# Nanobody Recognition of an Initiation Factor 2 Subunit Family Protein from Thermosipho

## The site and the starting design

The target is an initiation factor 2 subunit family protein from Thermosipho, and the sequence used may be one domain of it. The site poses a mixed chemical problem. Exposed aromatic and aliphatic side chains call for greasy partners, while lysines, asparagines and threonines around them call for hydrogen bonds. A strand edge also offers its backbone for pairing. Structures and binding effects alike are computed here; none has been measured in a laboratory.

Target sequence: MERLKIINDFVNLVKEGSIEVANWILDKFESIDYDTTKILIKDFIFLKPDMSVIRWIEKKLNENLSIAQIKKELNNSLNETLENATKFFNFEASVVTISNSQTLFEFFKKINHKLNIYIPESRPGGEGFTLFEKLSNLHHNIKLINDMEIHKFVQISDYAISSADGILENGDIVNKIGTKLLAITATYYNKPFFVIADKTKYFGQIPKDSIFEIVPKSLITAIIT

Starting nanobody sequence: QVQLQESGGGLVQAGGSLRLSCAASGNTRSIFIMGWYRQAPGKERELVASIILGGSTNYADSVKGRFTISRDNAKNTVYLQMNSLKPEDTAVYYCAAETVTGILTNIDLGGNFDYWGQGTQVTVSS

The predicted pose of the binder on its target:
């Protein structure tokens, strides 16, 4: 009964990125018997297999870490990555990004210098609208663009940047569909394509859901972690 | 792998101008910072000017107001416009690039250039 309600609520997390989903899981697990969390995490992996951070949570549960310890490790991993990324990108620039990512939101929030940020709509899912809404209160110039305009805005930008739902052992990444188009476009215009992804993303696997895709490492300038 | 080729050096009288060019080839999308260093005889190599990916520039105090660094992304080329030249500007000028590739953790930023050109002589006569 309680398990079925939690699973139904989890399935309805359709616009959320990997880190948002991870935090939702851990918040729910704070009020759940620990042995039950080890059962539920397997259900969550089955339902969202391409969000590698969920496999990372399972690993931590199998190491018998408390939910509070797992939350702390997740936050520390993200903060280390954001500190490194902020060191690299704390300058004025024009940027094309993609998808709805807590990592990207926190990155843009930490950047003191003014950016021009172009965000494709990412239809039909519309993840770009969600990120645009999140960023609209920040000090940057934010523009929502049509998916067919990616090439136009990459051409006038300094770099393109995304997050990742997983990193494969060979250095390829797994992310939402459209990310490979952004990387290809950046390569064509000789623009760097960067990925910000913390250590919880190293549990990547070949994607099973058609809304995820592999971006080959040959299209990636660097991964900041 | 990045290759850098300087051009535009030469002999010029004090008060004159020169424009140096540095053409980059190879994996140019990995270039994060480009810059110019110079080395006069018996002196250490020193930074003259640099330009970062987003267009922000940095200059040595000795050249501020006289030198301008710029880039043409379409040509993968960086320029150093040198005006009001002085005999003290006489040096070999080197183009340099700092690149970023692979997985980056806890990396020092700036000042550690990975790739260097062959150098071009600038001589300012009094």
């Amino acid at each position: 009964m309680e398990r079925l309600k939690i699973i139904n609520d989890f399935v309805n997390l359709v616009k959320e990125g990997s880190i948002e989903v991870a935090n939702w899981i851990l918040d729910k697990f704070e009020s759940i018997d620990y042995d039950t969390t080890k059962i539920l995490i397997k259900d969550f992996i089955f339902l969202k297999p391409d969000m590698s951070v969920i496999r990372w949570i399972e690993k931590k549960l199998n190491e018998n870490l408390s939910i509070a310890q797992i939350k702390k490790e997740l936050n520390n991993s993200l903060n280390e990555t954001l500190e490194n990324a902020t060191k690299f990108f704390n300058f004025e620039a024009s940027v094309v990004t993609i998808s709805n990512s807590q990592t990207l939101f926190e990155f843009f929030k930490k950047i003191n210098h003014k950016l021009n940020i172009y965000i494709p709509e990412s239809r039909p899912g519309g993840e770009g609208f969600t990120l645009f809404e999140k960023l609209s209160n920040l000090h940057h110039n934010i523009k929502l663009i049509n998916d067919m305009e990616i090439h136009k805005f990459v051409q006038i930008s300094d770099y393109a940047i995304s997050s990742a739902d997983g990193i494969l052992e060979n250095g390829d990444i797994v992310n939402k569909i459209g990310t490979k188009l952004l990387a290809i476009t950046a390569t064509y215009y000789n623009k760097p394509f960067f990925v910000i992804a913390d250590k919880t993303k190293y549990f990547g696997q070949i994607p099973k859901d058609s809304i995820f895709e592999i971006v080959p490492k040959s299209l990636i300038t660097a991964i900041i972690t | 792998q990045v290759q850098l080729q300087e051009s535009g050096g030469g002999l010029v009288q004090a008060g004159g101008s020169l424009r140096l060019s540095c053409a980059a080839s190879g994996n140019t999308r990995s270039i994060f910072i480009m810059g110019w260093y110079r080395q006069a005889p018996g002196k250490e190599r020193e930074l003259v000017a640099s330009i970062i990916l987003g267009g922000s520039t940095n200059y040595a105090d000795s050249v501020k107001g006289r030198f301008t660094i710029s880039r043409d992304n379409a040509k993968n080329t960086v320029y150093l416009q040198m005006n009001s030249l002085k005999p003290e500007d006489t040096a070999v000028y080197y183009c340099a690039a700092e690149t970023v590739t692979g997985i980056l953790t806890n990396i020092d930023l700036g000042g550690n250039f990975d790739y260097w050109g062959q150098g071009t002589q600038v001589t300012v006569s009094s």

Numbering runs sequentially along each chain, not by an antibody scheme. On the target, F88, F91 and F194 form the aromatic part of the site, A222, I223 and I224 lie on a strand, and T187, N190 and K191 supply much of the polar edge. In the starting nanobody, F32 in CDR1 and L53 in CDR2 cover the aromatic part, R29 in CDR1 reaches the polar edge, and L104 in CDR3 lies along the strand. This design is the first baseline.

## CDR1 and CDR2 over the phenylalanines

The first mutant combines F32Y, G54L and G102P, and is predicted to bind more weakly than the baseline. F32 packs against target F88 and F91; Y32 keeps F88, gaining a hydrogen bond to its backbone, but loses F91. In CDR2, L54 makes no firm contact, much like G54. In CDR3, G102 pairs through its backbone with target T221 and I223, and P102 keeps only I223. Proline's restricted backbone may contribute, though the three mutations are not separated. The baseline stays unchanged.

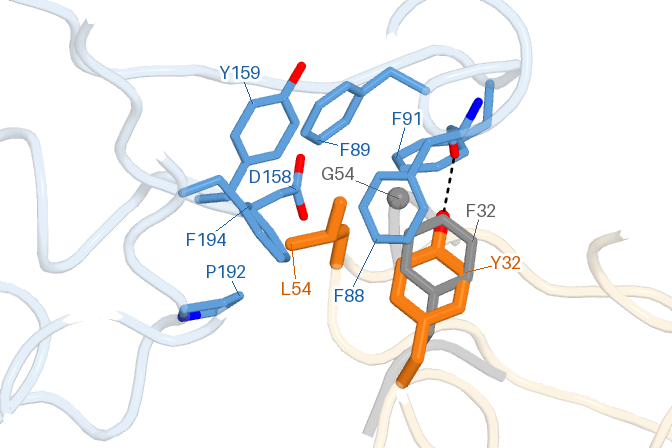
Close-up of G54L and F32Y near target residues F88, F91, D158 and Y159, with the old side chains gray, the new ones orange and the target's residues blue. Dashes in these pictures mark polar contacts in a single prediction; the discussion ignores those that don't recur across predictions.

## The CDR3 tail

T105S/I107V/D108K changes three neighboring positions late in CDR3. The calculation favors it over the baseline, and all three mutations are carried forward. S105 still packs on target T225 and V107 still packs on F88, each with a slightly smaller side chain. Neither D108 nor K108 has a steady partner in this comparison. The contacts therefore do not explain the predicted gain, nor show which mutation matters.

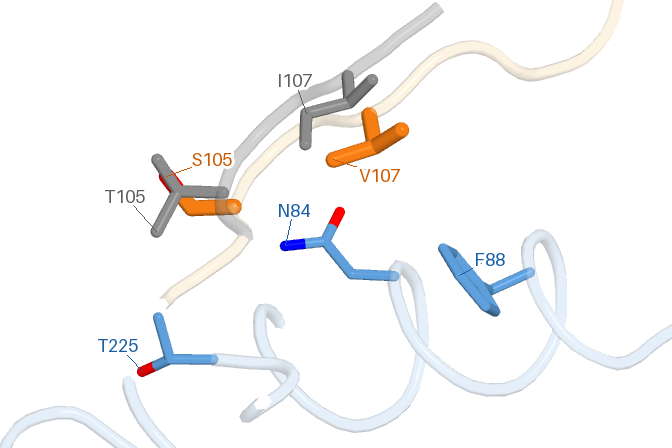
Close-up of T105S and I107V beside target residues N84, F88 and T225.

G55V in CDR2 is joined with L109V in CDR3. This mutant is predicted to bind more tightly, and becomes the baseline. V55 packs on target F91, where G55 has no steady contact, and V109 touches K87 as well as the F88 already met by L109. Against that, F32 loses F91, L53 loses P192, and G102 loses its backbone pairing with T221. With gains and losses this mixed, the contacts give no clear reason for the result.

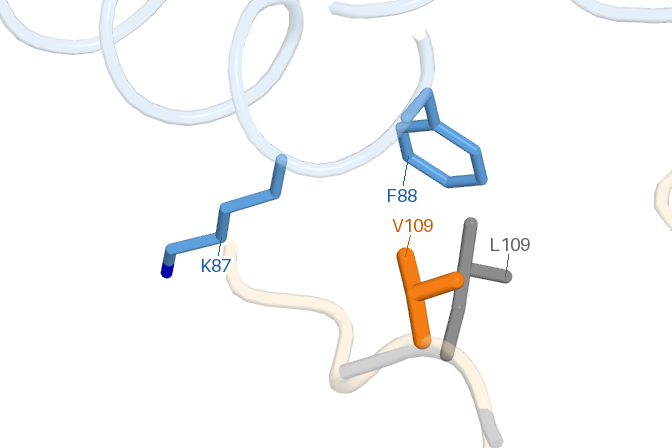
Close-up of L109V with target residues K87 and F88.

## CDR1 against the aromatic cluster

S30G/F32M/V55G alters two CDR1 positions and returns position 55 to glycine. It is favored by the calculation, so G30, M32 and G55 all enter the baseline. F32 packs on target F88 and F194 beforehand; M32 reaches F88, F91 and F194. Methionine's flexible, hydrophobic side chain plausibly suits this cluster. Position 30 only grazes T221 with either residue, and G55 gives up the F91 contact of V55. Elsewhere, L53 regains P192 and G102 regains its pairing with T221. The separate effects remain unknown.

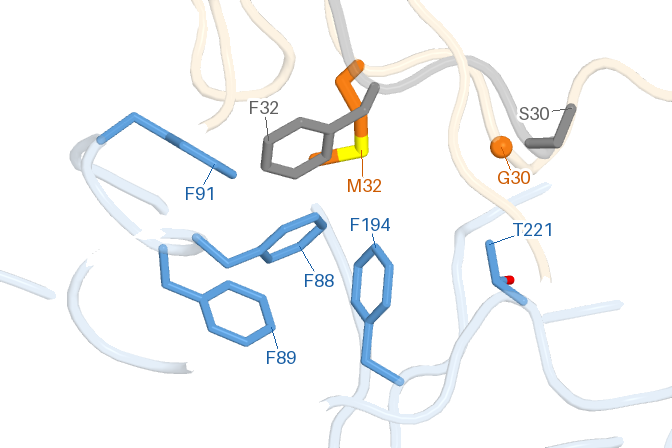
Close-up of F32M and S30G near target residues F88, F91, F194 and T221.

M32L/G54R/G102V touches all three CDRs. Predicted binding is far weaker, and the baseline is kept. Before the change, M32 covers the three phenylalanines, G54 lies close to target F91, E92 and D158, and G102 pairs with the backbone of T221 and I223. The model finds no reliable placement for the mutant, so its new contacts cannot be read. Larger side chains in place of two glycines may be hard to accommodate, but the result does not isolate them from M32L.

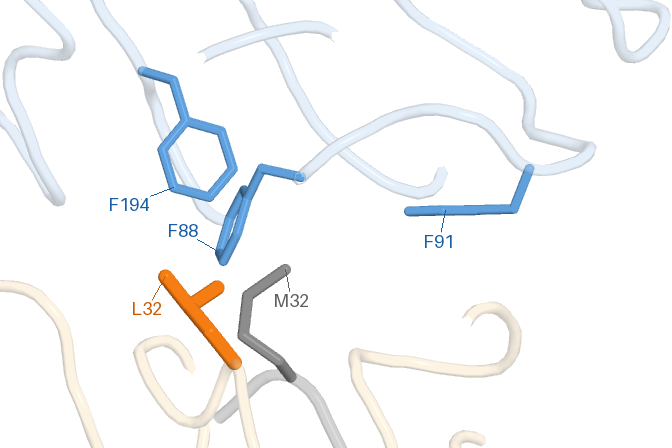
Close-up of M32L with target residues F88, F91 and F194.

## The polar edge and its neighbors

In R29K/V100T, one mutation lies in CDR1 and the other in CDR3. The calculation strongly disfavors the pair, which is not carried forward. The side chain of R29 hydrogen-bonds to target T187 and to the backbone of K191 and L219; K29 only packs on K191 and P192. V100 packs on F88 and F194, whereas T100 merely grazes T221 and A222. The whole pose also shifts. Lysine keeps the positive charge but not the hydrogen bonds, which may account for part of the loss.

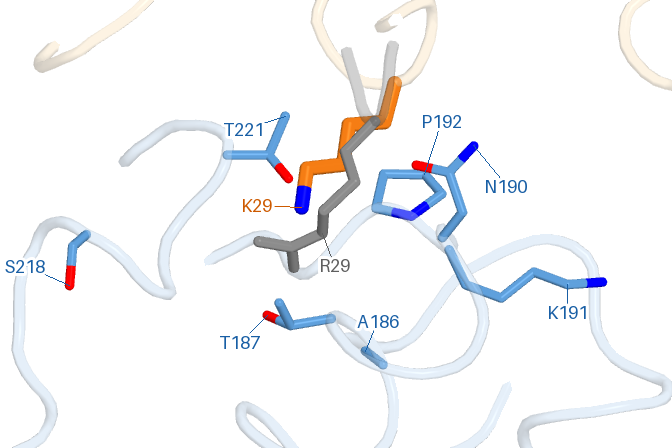
Close-up of R29K among target residues T187, N190, K191 and P192.

I52Y/S105R/N106S pairs a CDR2 mutation with two in CDR3, and is predicted to bind much more weakly; the baseline stands. Y52 still packs on target F91, as I52 does, and R105 adds a hydrogen bond to Y202 while keeping T225. N106, however, bonds to N84 through its backbone and also hydrogen-bonds to K87, and S106 holds neither steadily. Serine's shorter side chain may reach less well, though the other mutations could also contribute.

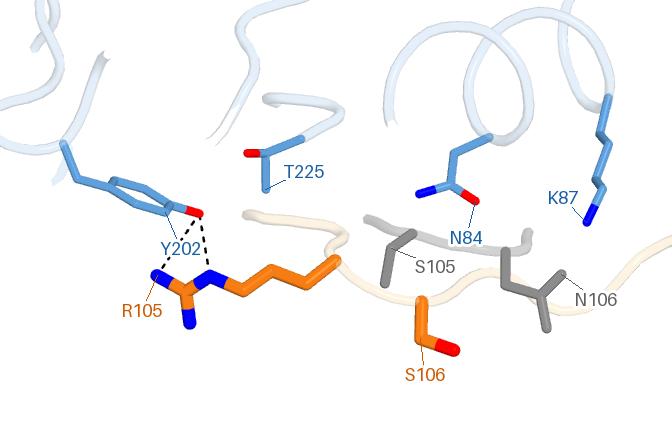
Close-up of S105R and N106S near target residues N84, K87, Y202 and T225.

T28S/R29S/S105L places two polar mutations in CDR1 and a hydrophobic one in CDR3. Much weaker binding is predicted, and none of the three is retained. T28 hydrogen-bonds to target N190, while S28 barely reaches it. S29 keeps only packing on N190, losing every hydrogen bond made by R29. L105 still packs on T225. Serine is much shorter than arginine and uncharged, a likely handicap at position 29, although the shares of the three mutations are unresolved.

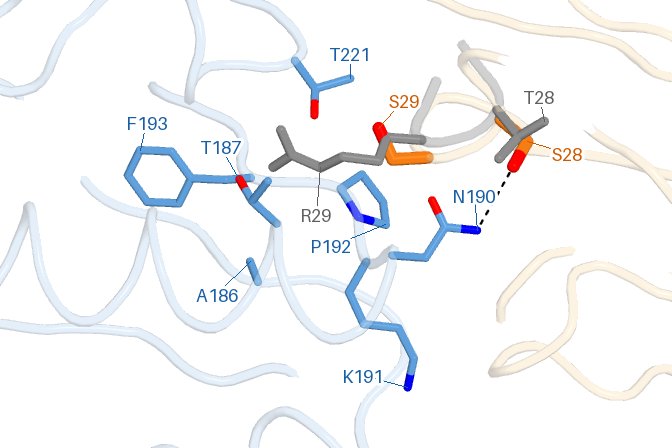
Close-up of R29S and T28S with target residues T187, N190 and K191.

R29K/L53K puts lysine at one CDR1 and one CDR2 position. The mutant is strongly disfavored by the calculation, leaving the baseline as it was. R29 supplies the hydrogen bonds at the polar edge, and L53 packs on target F91, Y159 and P192. No dependable pose emerges for the mutant, so the replacement contacts are unknown. A charged side chain is probably a poor substitute for leucine on this largely hydrophobic surface, but R29K may be just as important.

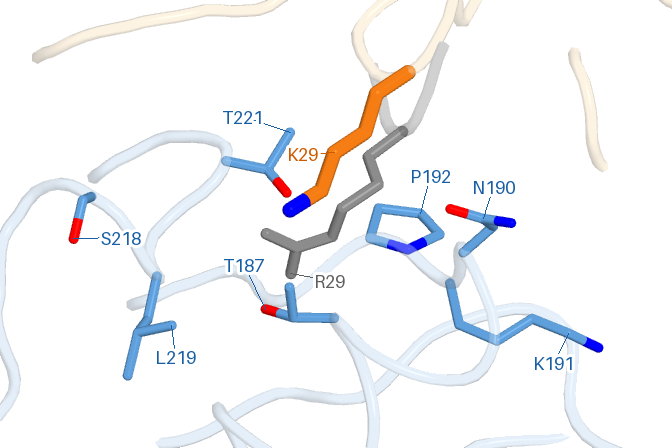
Close-up of R29K with target residues T187, N190, K191 and L219.

## The CDR3 strand and the CDR2 rim

G54E/L104G/V107A introduces a charge in CDR2 and trims two CDR3 side chains. Its predicted binding is far weaker, and the baseline does not change. L104 packs on target F88, A222 and I224 and pairs through its backbone with I223 and T225. V107 both packs on F88 and pairs with its backbone. The mutant has no trustworthy pose to compare. Loss of hydrophobic surface at 104 and 107 is a reasonable suspect, with G54E a possible contributor.

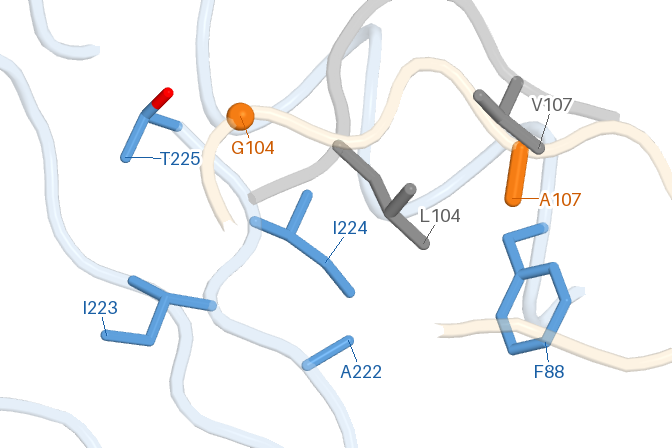
Close-up of L104G and V107A with target residues F88, A222, I223, I224 and T225.

With I52T/K108E, CDR2 gains a more polar side chain and CDR3 reverses a charge. The calculation rates this mutant far below the baseline, which is retained. T52 still packs on target F91, but offers less hydrophobic surface than I52, a possible cost. K108 packs on K87 in the baseline; E108, despite its opposite charge, finds no steady contact. R29 also loses its hydrogen bonds to T187 and to the backbone of L219, so the damage is not confined to the mutated positions.

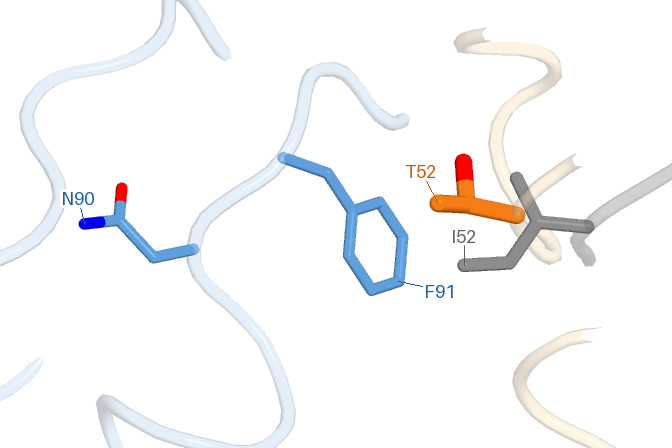
Close-up of I52T with target residues N90 and F91.

L104W/S105Y/N106L enlarges three consecutive CDR3 side chains. Binding is predicted to be much weaker, and the mutations are dropped. W104 packs on target I167 and Y202 instead of F88, A222 and I224, and its backbone pairing with I223 and T225 disappears. Y105 only skims I223 and T225, and L106 loses the hydrogen bonds of N106 to N84 and K87. Tryptophan may simply be too large for leucine's place, but three changes at once leave that unproven.

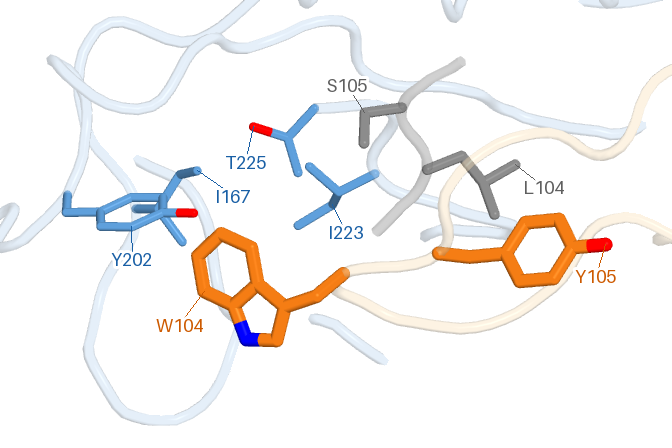
Close-up of L104W and S105Y, with the old binder laid onto the new pose, near target residues I167, Y202, I223 and T225.

I52E/L104R/S105G brings charge into CDR2 and CDR3 and removes the side chain at 105. It is heavily disfavored by the calculation, so the baseline persists. E52 still packs on target F91. R104 retains F88, I224 and both backbone pairings, losing only A222, while G105 barely meets T225. Placing charges against hydrophobic residues is a plausible penalty, and one that a list of surviving contacts would not reveal.

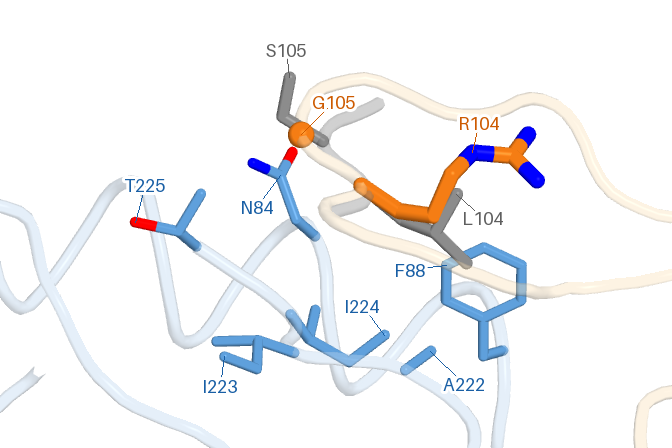
Close-up of L104R and S105G with target residues F88, A222, I224 and T225.

V100N/I103M/S105Q changes three CDR3 positions. The mutant is predicted to bind far more weakly than the baseline and is set aside. N100 loses V100's packing on target F88 and F194, leaving a polar side chain where a hydrophobic one sat. M103 packs on Y202, I223 and T225, which I103 only brushes, and Q105 adds a hydrogen bond to Y202. These apparent gains do not rescue the prediction; the loss at position 100 may outweigh them.

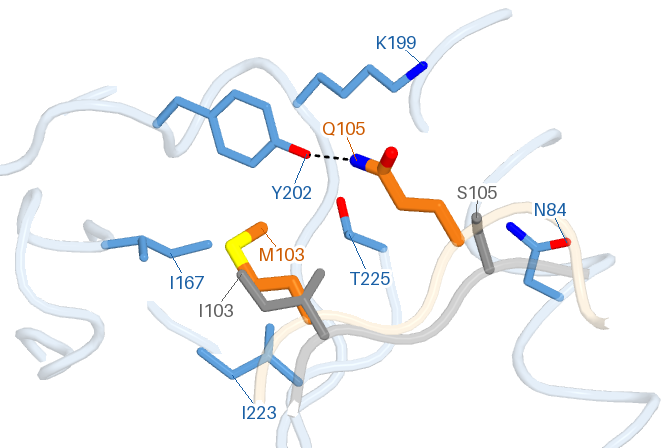
Close-up of I103M and S105Q with target residues Y202, I223 and T225.

## The final interface

The best design overall is the S30G/F32M/V55G mutant, built on the two favored mutants before it. Relative to the start it carries S30G, F32M, T105S, I107V, D108K and L109V, with G55 restored. It is predicted to bind far more tightly than the starting design, and its modelled interface is confident.

Final nanobody sequence: QVQLQESGGGLVQAGGSLRLSCAASGNTRGIMIMGWYRQAPGKERELVASIILGGSTNYADSVKGRFTISRDNAKNTVYLQMNSLKPEDTAVYYCAAETVTGILSNVKVGGNFDYWGQGTQVTVSS

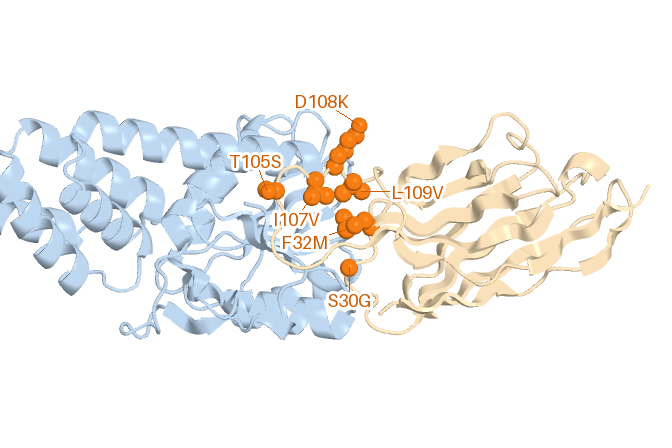
The whole final complex, with the target pale blue, the binder pale orange and the side chains that differ from the start shown as orange spheres.

## What this target wants from a binder

The predictions favor a hydrophobic center with a hydrogen-bonding edge. At binder position 32, methionine appears in the best design and spans target F88, F91 and F194; tyrosine and leucine appear only in disfavored mutants, always with other mutations. Hydrophobic side chains also look suitable at 52, 53, 100 and 104. Polar, charged or badly sized replacements there all accompany weaker predicted binding, though none is tested alone.

At position 29, the predictions favor arginine, whose side chain bonds to T187 and to the backbone of K191 and L219. Lysine and serine fare poorly in every combination tried, so positive charge alone seems insufficient. N106 is likewise worth keeping for its links to N84 and K87.

Along CDR3, G102 and L104 pair with the target's strand, and substitutions at either are best approached cautiously. Small serine at 105 and valines at 107 and 109 belong to the favored design, as does K108, but their individual contributions are unresolved. Position 55 is equally open, since both valine and the return to glycine occur in favored mutants. Finally, a new contact is not proof of improvement: added bonds to Y202 accompany much weaker predicted binding when other parts of the interface change too.